# Editing an antibody against ThiS

How can a binder grip a surface where charges and greasy side chains sit side by side? The site on thiamine biosynthesis protein ThiS from Aquabacterium combined a helix bearing aspartates and leucines, a strand carrying an arginine, and loops offering backbone for hydrogen bonds. All structures and binding effects described here were predicted by computer, and none was measured.

Target sequence: MPASAGGRHPFTRQDHVMSHSDELTIHTDRGPLTLRAGSTLADAVDLVLAGTDRDPASVATAVNGGFVPRDARARHVLADGDAVLCFSPITGG

Starting antibody Fv: VH: EVQLQQSGAELVKPGASVKLSCKASGYTSTDYTIYWVKQRPGQGPEWIGEIDPEDGETKFNEKFKSKATLTVDKSSSTAYIQLSSLTSEDSAVYYCSSGDEKLRFAPTFYYWGQGTTLTVSS VL: DVVMTQTPKFLLVSAGDRVTITCKASQSIYKNLAWYQQKPGQSPKLLIYYASDRATGVPDRFTGSGYGTDFTFTISAVQAEDLAVYFCQQYRKRPFTFGGGTKLEIK

Antibody residues are marked HC (heavy chain) or LC (light chain) and numbered sequentially along each chain. Unmarked residues belong to ThiS.

In the starting design, the first current lead, the HC CDR3 loop reached Glu23, Arg30, Gly31 and Ala50. The LC loops met Arg36, the helix around Asp46, and the stretch from Leu49 to Pro56.

## HC Asp100 to Asn, Phe105 to Ile and Ala106 to Ser

Asparagine in place of HC Asp100, isoleucine in place of HC Phe105 and serine in place of HC Ala106 were together predicted to be deleterious. Among these CDR3 residues, the phenylalanine had rested on Arg30 and Gly31, the alanine had grazed Leu47 and Ala50, and the aspartate had lacked a stable partner. The candidate had no reliable pose, and no single edit could be blamed.

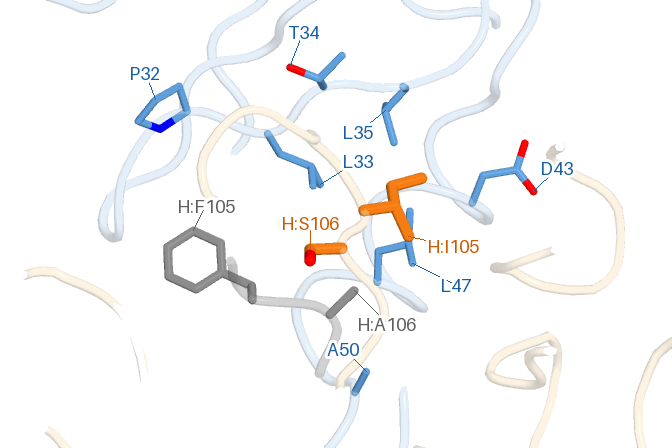
Isoleucine at HC 105 and serine at HC 106 near Leu33, Leu47 and Ala50, with old side chains gray, new ones orange and target residues blue. In every panel, a dashed line is a polar contact in that particular model; the discussion ignores those that don't recur across predictions.

## LC Tyr50 to Lys

Lysine in place of LC Tyr50, in CDR2, was a predicted loss. The tyrosine had hydrogen-bonded to Asp43 and Asp46 while lying against both and Leu47. Lysine might seem a natural partner for aspartates, but no dependable pose emerged, suggesting that charge could not replace a ring that both packed and bonded.

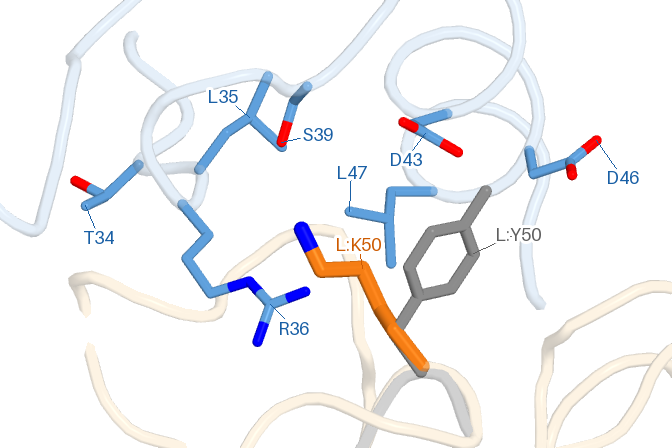
Lysine at LC 50 beside Asp43, Asp46 and Leu47.

## LC Asn32 to Arg, Tyr91 to Glu and Arg92 to Phe

With arginine in place of LC Asn32, glutamate in place of LC Tyr91 and phenylalanine in place of LC Arg92, the candidate underperformed badly in silico. The asparagine had only skimmed the helix and Ala50. The other two, in CDR3, had bonded backbone to backbone with Gly51, and the arginine had also bonded to the main chain of Leu49 and Arg54. Disturbing that network may explain why the candidate could not be placed with confidence.

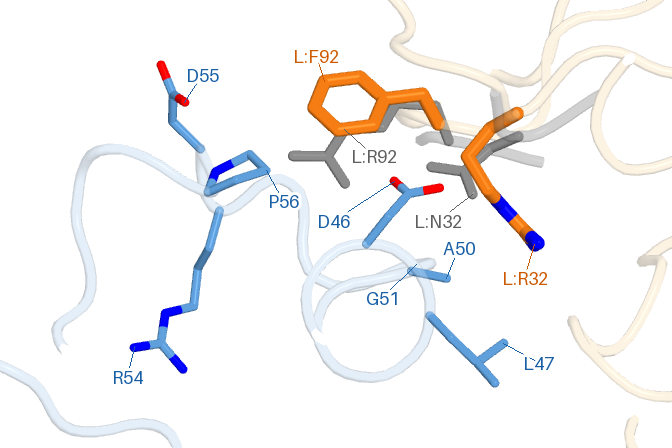
Phenylalanine at LC 92 and arginine at LC 32 near Asp46, Ala50, Gly51 and Arg54.

## LC Tyr30 to His

Histidine in place of LC Tyr30, in CDR1, was predicted to be neutral. The smaller ring still lay on Asp46 and Pro56, while its hydrogen bond went to Asp46 instead of Asp55. LC Arg92 traded its bonds to the Leu49 and Arg54 backbone for a salt bridge with Asp46, and LC Tyr50 lost its bond to the Asp43 backbone. The changes apparently balanced, and the tyrosine stayed.

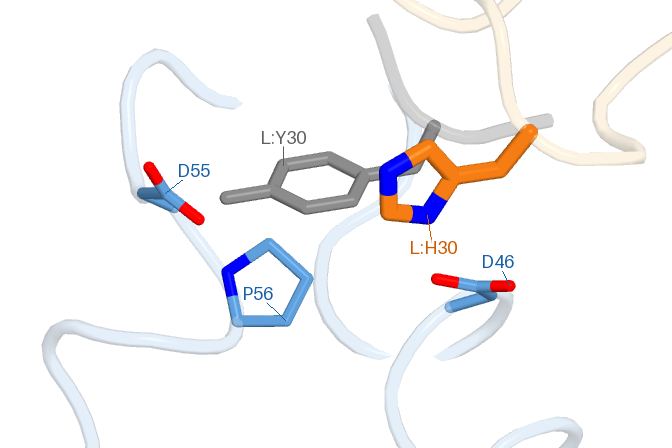
Histidine at LC 30 with Asp46, Asp55 and Pro56.

## HC Phe105 to Leu, HC Ala106 to Pro and LC Arg92 to Glu

Combining leucine in place of HC Phe105, proline in place of HC Ala106 and glutamate in place of LC Arg92 was predicted to be severely damaging. No trustworthy pose remained. Glutamate would be a poor partner for the backbone carbonyls that arginine can bind, though losing the ring on Arg30 and Gly31 or stiffening the HC loop with proline could also have mattered.

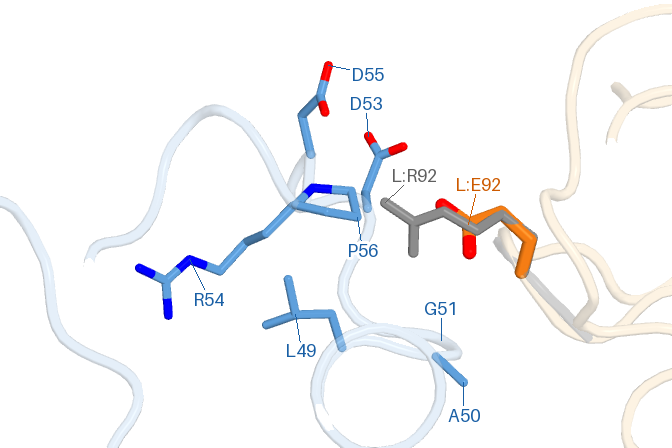
Glutamate at LC 92 near Leu49, Gly51 and Arg54.

## LC Arg92 to Gly

Glycine in place of LC Arg92 brought a large predicted loss on its own, again without a credible pose. Glycine could in principle keep the backbone bond to Gly51, but it had no side chain to reach Leu49 or Arg54 and probably loosened the loop. This edit isolated the importance of the arginine.

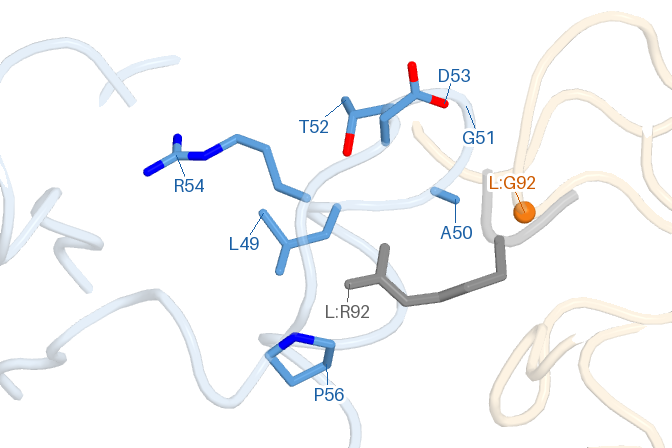
Glycine at LC 92 facing Leu49, Gly51 and Arg54.

## LC Asp53 to Trp

Tryptophan in place of LC Asp53, in CDR2, was predicted to be advantageous. The aspartate had formed a salt bridge with Arg36, whereas the indole spread across Leu35, Arg36 and Leu47. Exposed salt bridges compete with water, so covering nonpolar surface was plausibly worth more, even though LC Tyr50 lost its bond to the Asp43 backbone. This candidate became the current lead.

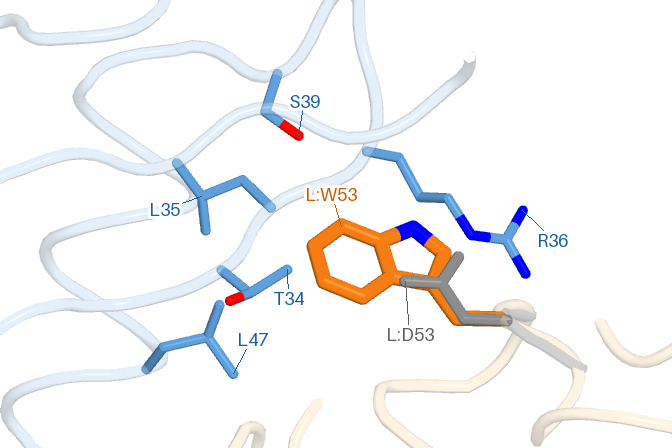
Tryptophan at LC 53 with Leu35, Arg36 and Leu47.

## HC Phe105 to Leu, LC Lys31 to Leu and LC Arg92 to Asn

The candidate with leucine in place of both HC Phe105 and LC Lys31, plus asparagine in place of LC Arg92, was expected to be a much weaker binder. In the current lead, the phenylalanine lay on Arg30, Leu33 and Val48, the lysine brushed Asp43, and the arginine bonded along the Leu49 to Arg54 backbone. The new pose was uncertain. Given the glycine result, shortening LC Arg92 was the likeliest cause, though it was not tested alone here.

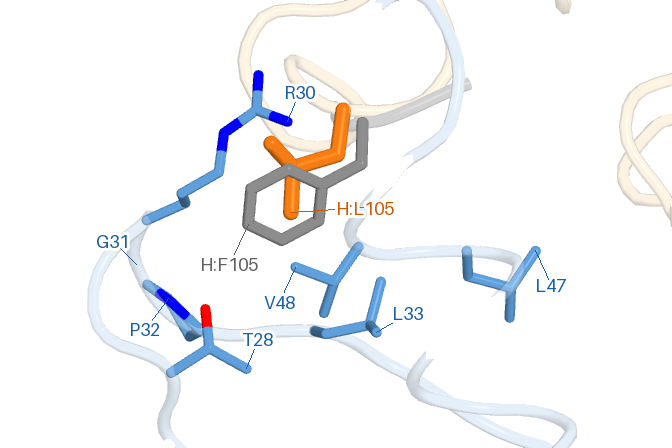
Leucine at HC 105 near Arg30, Leu33 and Val48.

## LC Asn32 to Val

Valine in place of LC Asn32, in CDR1, produced a large predicted gain. The asparagine had by now been resting on Ala50, and the valine sat against Asp46 instead. LC Tyr30 added packing on Asp55, and LC Arg92 gained a bond to the Thr52 backbone. A compact nonpolar residue may have seated its neighbors better and avoided burying an unpaired amide. The edit was carried into the current lead.

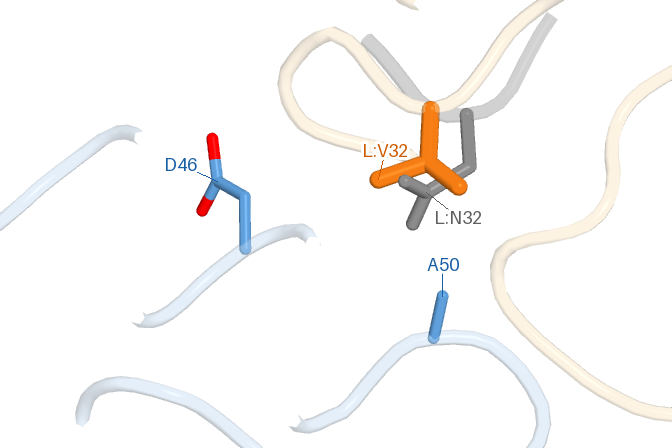
Valine at LC 32 beside Asp46 and Ala50.

## HC Asp100 to Asn

Asparagine in place of HC Asp100, this time alone, was predicted to be tolerated. Neither residue held a lasting contact with ThiS, and HC Pro107 slipped off Ala50 at no evident cost. The current lead was unchanged.

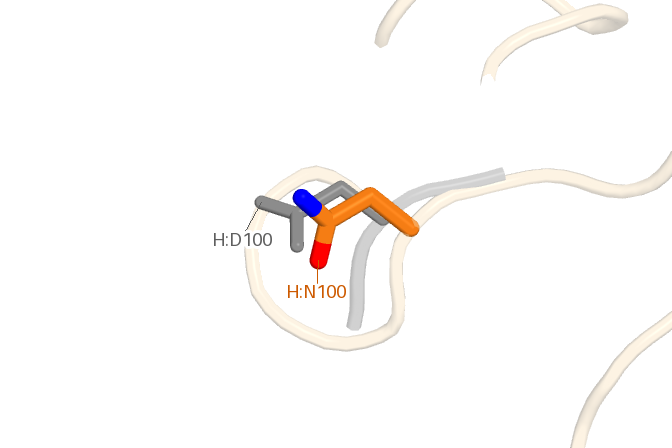
Asparagine at HC 100, with no target residue close enough to draw.

## HC Leu103 to Asn, HC Phe105 to Asn and LC Tyr91 to Leu

Asparagine in place of both HC Leu103 and HC Phe105, with leucine in place of LC Tyr91, was predicted to be neutral. HC Asn103 lay on Leu33 and Thr34 and bonded to the Thr34 backbone, where leucine had made only glancing contact. HC Asn105 gave up Leu33 and Val48 but hydrogen-bonded to Arg30. LC Leu91 lost Ala50 yet kept the backbone bond to Gly51. New polar contacts may have offset lost packing, and the edits were not kept.

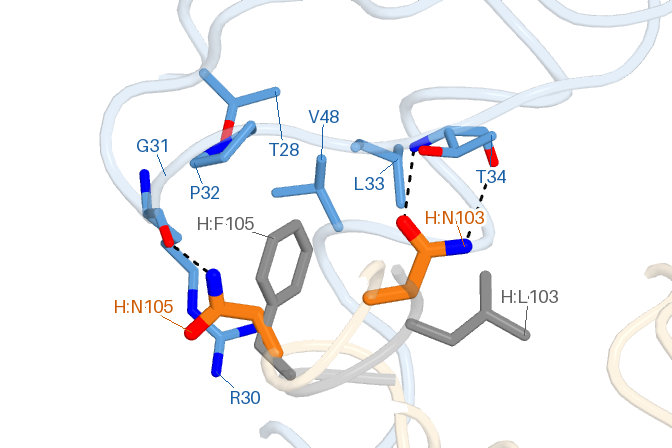
Asparagines at HC 103 and HC 105 near Arg30, Leu33, Thr34 and Val48.

## HC Asp52 to Tyr

Tyrosine in place of HC Asp52, in CDR2, made no appreciable difference in silico and was not adopted. Neither side chain engaged ThiS consistently. The salt bridge from HC Lys102 to Glu23 disappeared, hinting that it contributed little.

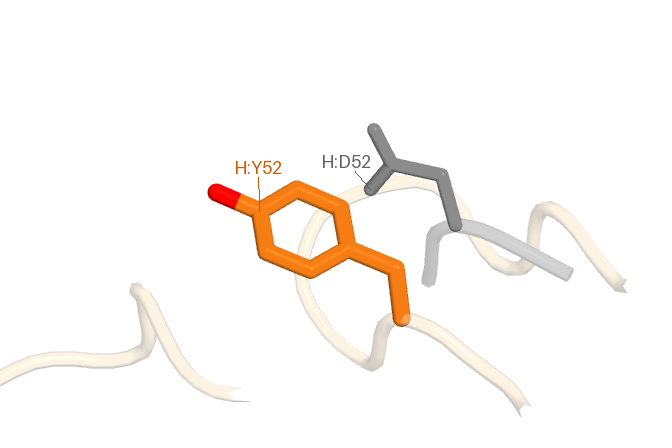
Tyrosine at HC 52, with no target residue near enough to show.

## HC Lys102 to Gln, HC Ala106 to Val and LC Tyr49 to Asp

With glutamine in place of HC Lys102, valine in place of HC Ala106 and aspartate in place of framework residue LC Tyr49, the candidate outperformed the current lead in silico. The glutamine surrendered the Glu23 salt bridge and Thr34 contact, just grazing Pro32, and the aspartate lost a faint touch on Arg36. Meanwhile, valine pressed on Leu47, which alanine had hardly reached, and HC Leu103 settled onto Leu33. Better nonpolar packing was a plausible explanation, but no edit could be credited alone. All three entered the current lead.

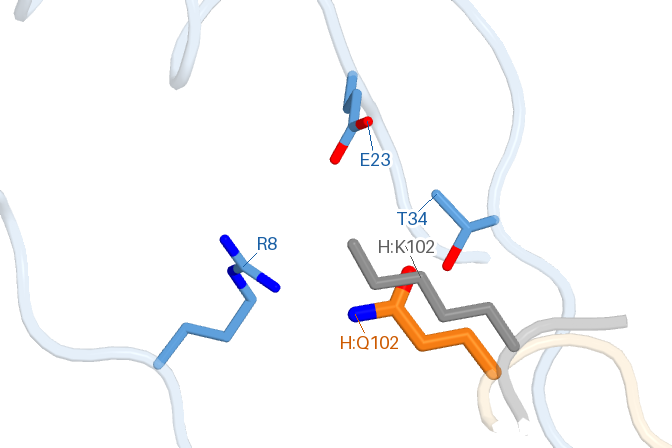
Glutamine at HC 102 with Arg8, Glu23 and Thr34.

## HC Leu103 to Asn

Asparagine in place of HC Leu103, by itself, was predicted to be tolerated. It preserved the packing on Leu33 and Thr34 and added a bond to the Thr34 backbone, which perhaps only repaid the cost of taking an amide out of water. The leucine was retained.

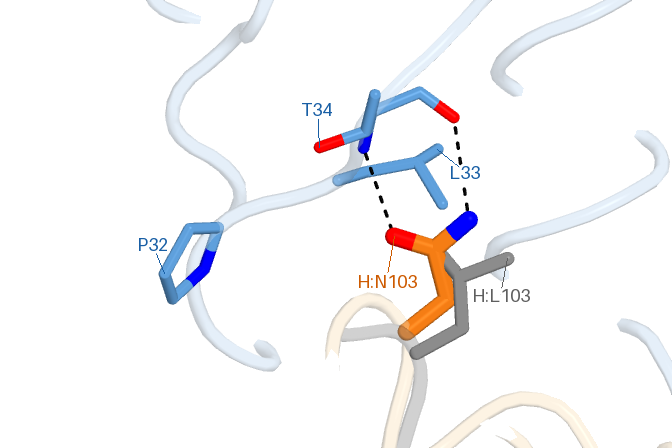
Asparagine at HC 103 alongside Pro32, Leu33 and Thr34.

## LC Tyr50 to Lys, Arg54 to Tyr and Tyr91 to Arg

Lysine in place of LC Tyr50, tyrosine in place of LC Arg54 and arginine in place of LC Tyr91 were jointly predicted to be strongly deleterious. The lysine kept Leu47 but lost both helix aspartates, while LC Arg91 held Gly51 but lost Ala50. LC Tyr54 met Thr12 and Arg13, where the old arginine had brushed Arg36, and the HC picked up Pro10 and Phe11. These contacts near the target's N-terminus evidently did not compensate, and the holds on Leu33 by HC Leu103 and on Asp55 by LC Tyr30 also vanished. The edits were dropped.

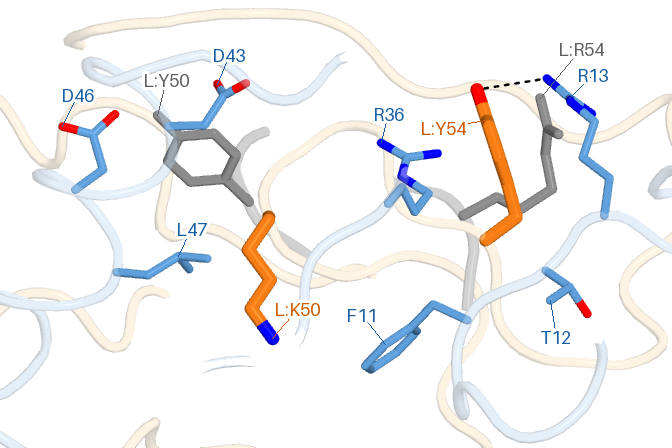
Lysine at LC 50 and tyrosine at LC 54 near Thr12, Arg13, Asp43, Asp46 and Leu47.

## What this target wants from a binder

The best design carried HC Gln102, HC Val106, LC Val32, LC Asp49 and LC Trp53. It had a confidently modelled interface and was expected to be a much stronger binder than the start.

Final sequence: VH: EVQLQQSGAELVKPGASVKLSCKASGYTSTDYTIYWVKQRPGQGPEWIGEIDPEDGETKFNEKFKSKATLTVDKSSSTAYIQLSSLTSEDSAVYYCSSGDEQLRFVPTFYYWGQGTTLTVSS VL: DVVMTQTPKFLLVSAGDRVTITCKASQSIYKVLAWYQQKPGQSPKLLIDYASWRATGVPDRFTGSGYGTDFTFTISAVQAEDLAVYFCQQYRKRPFTFGGGTKLEIK

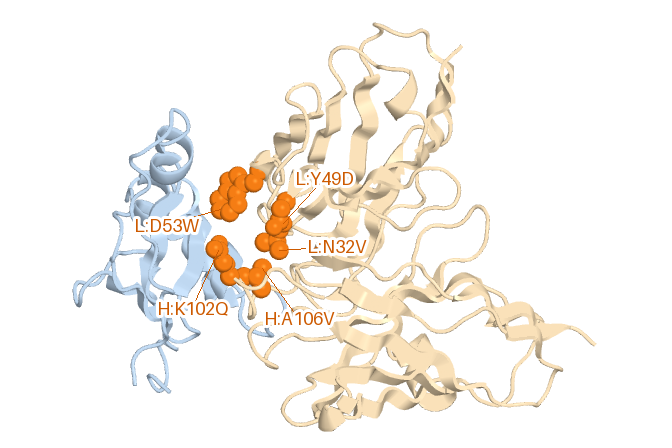
The final complex, with ThiS pale blue, the antibody pale orange and the changed side chains as orange spheres.

The predictions favored arginine at LC 92 to hydrogen-bond with the backbone around Gly51, and tyrosine at LC 50 to cover Leu47 while bonding to Asp43 and Asp46. They also favored a small nonpolar residue at LC 32 and a broad aromatic at LC 53, over Leu35, Arg36 and Leu47. Valine at HC 106 added packing on Leu47, though its benefit was never isolated.

Other contacts allowed some latitude: tyrosine or histidine at LC 30, leucine or asparagine at HC 103 and, in one combination, asparagine for HC Phe105 and leucine for LC Tyr91. The salt bridges to Arg36 and Glu23 appeared expendable. The predictions argued most clearly against replacing LC Arg92, or trading the ring of LC Tyr50 for a positive charge just because aspartates lie nearby.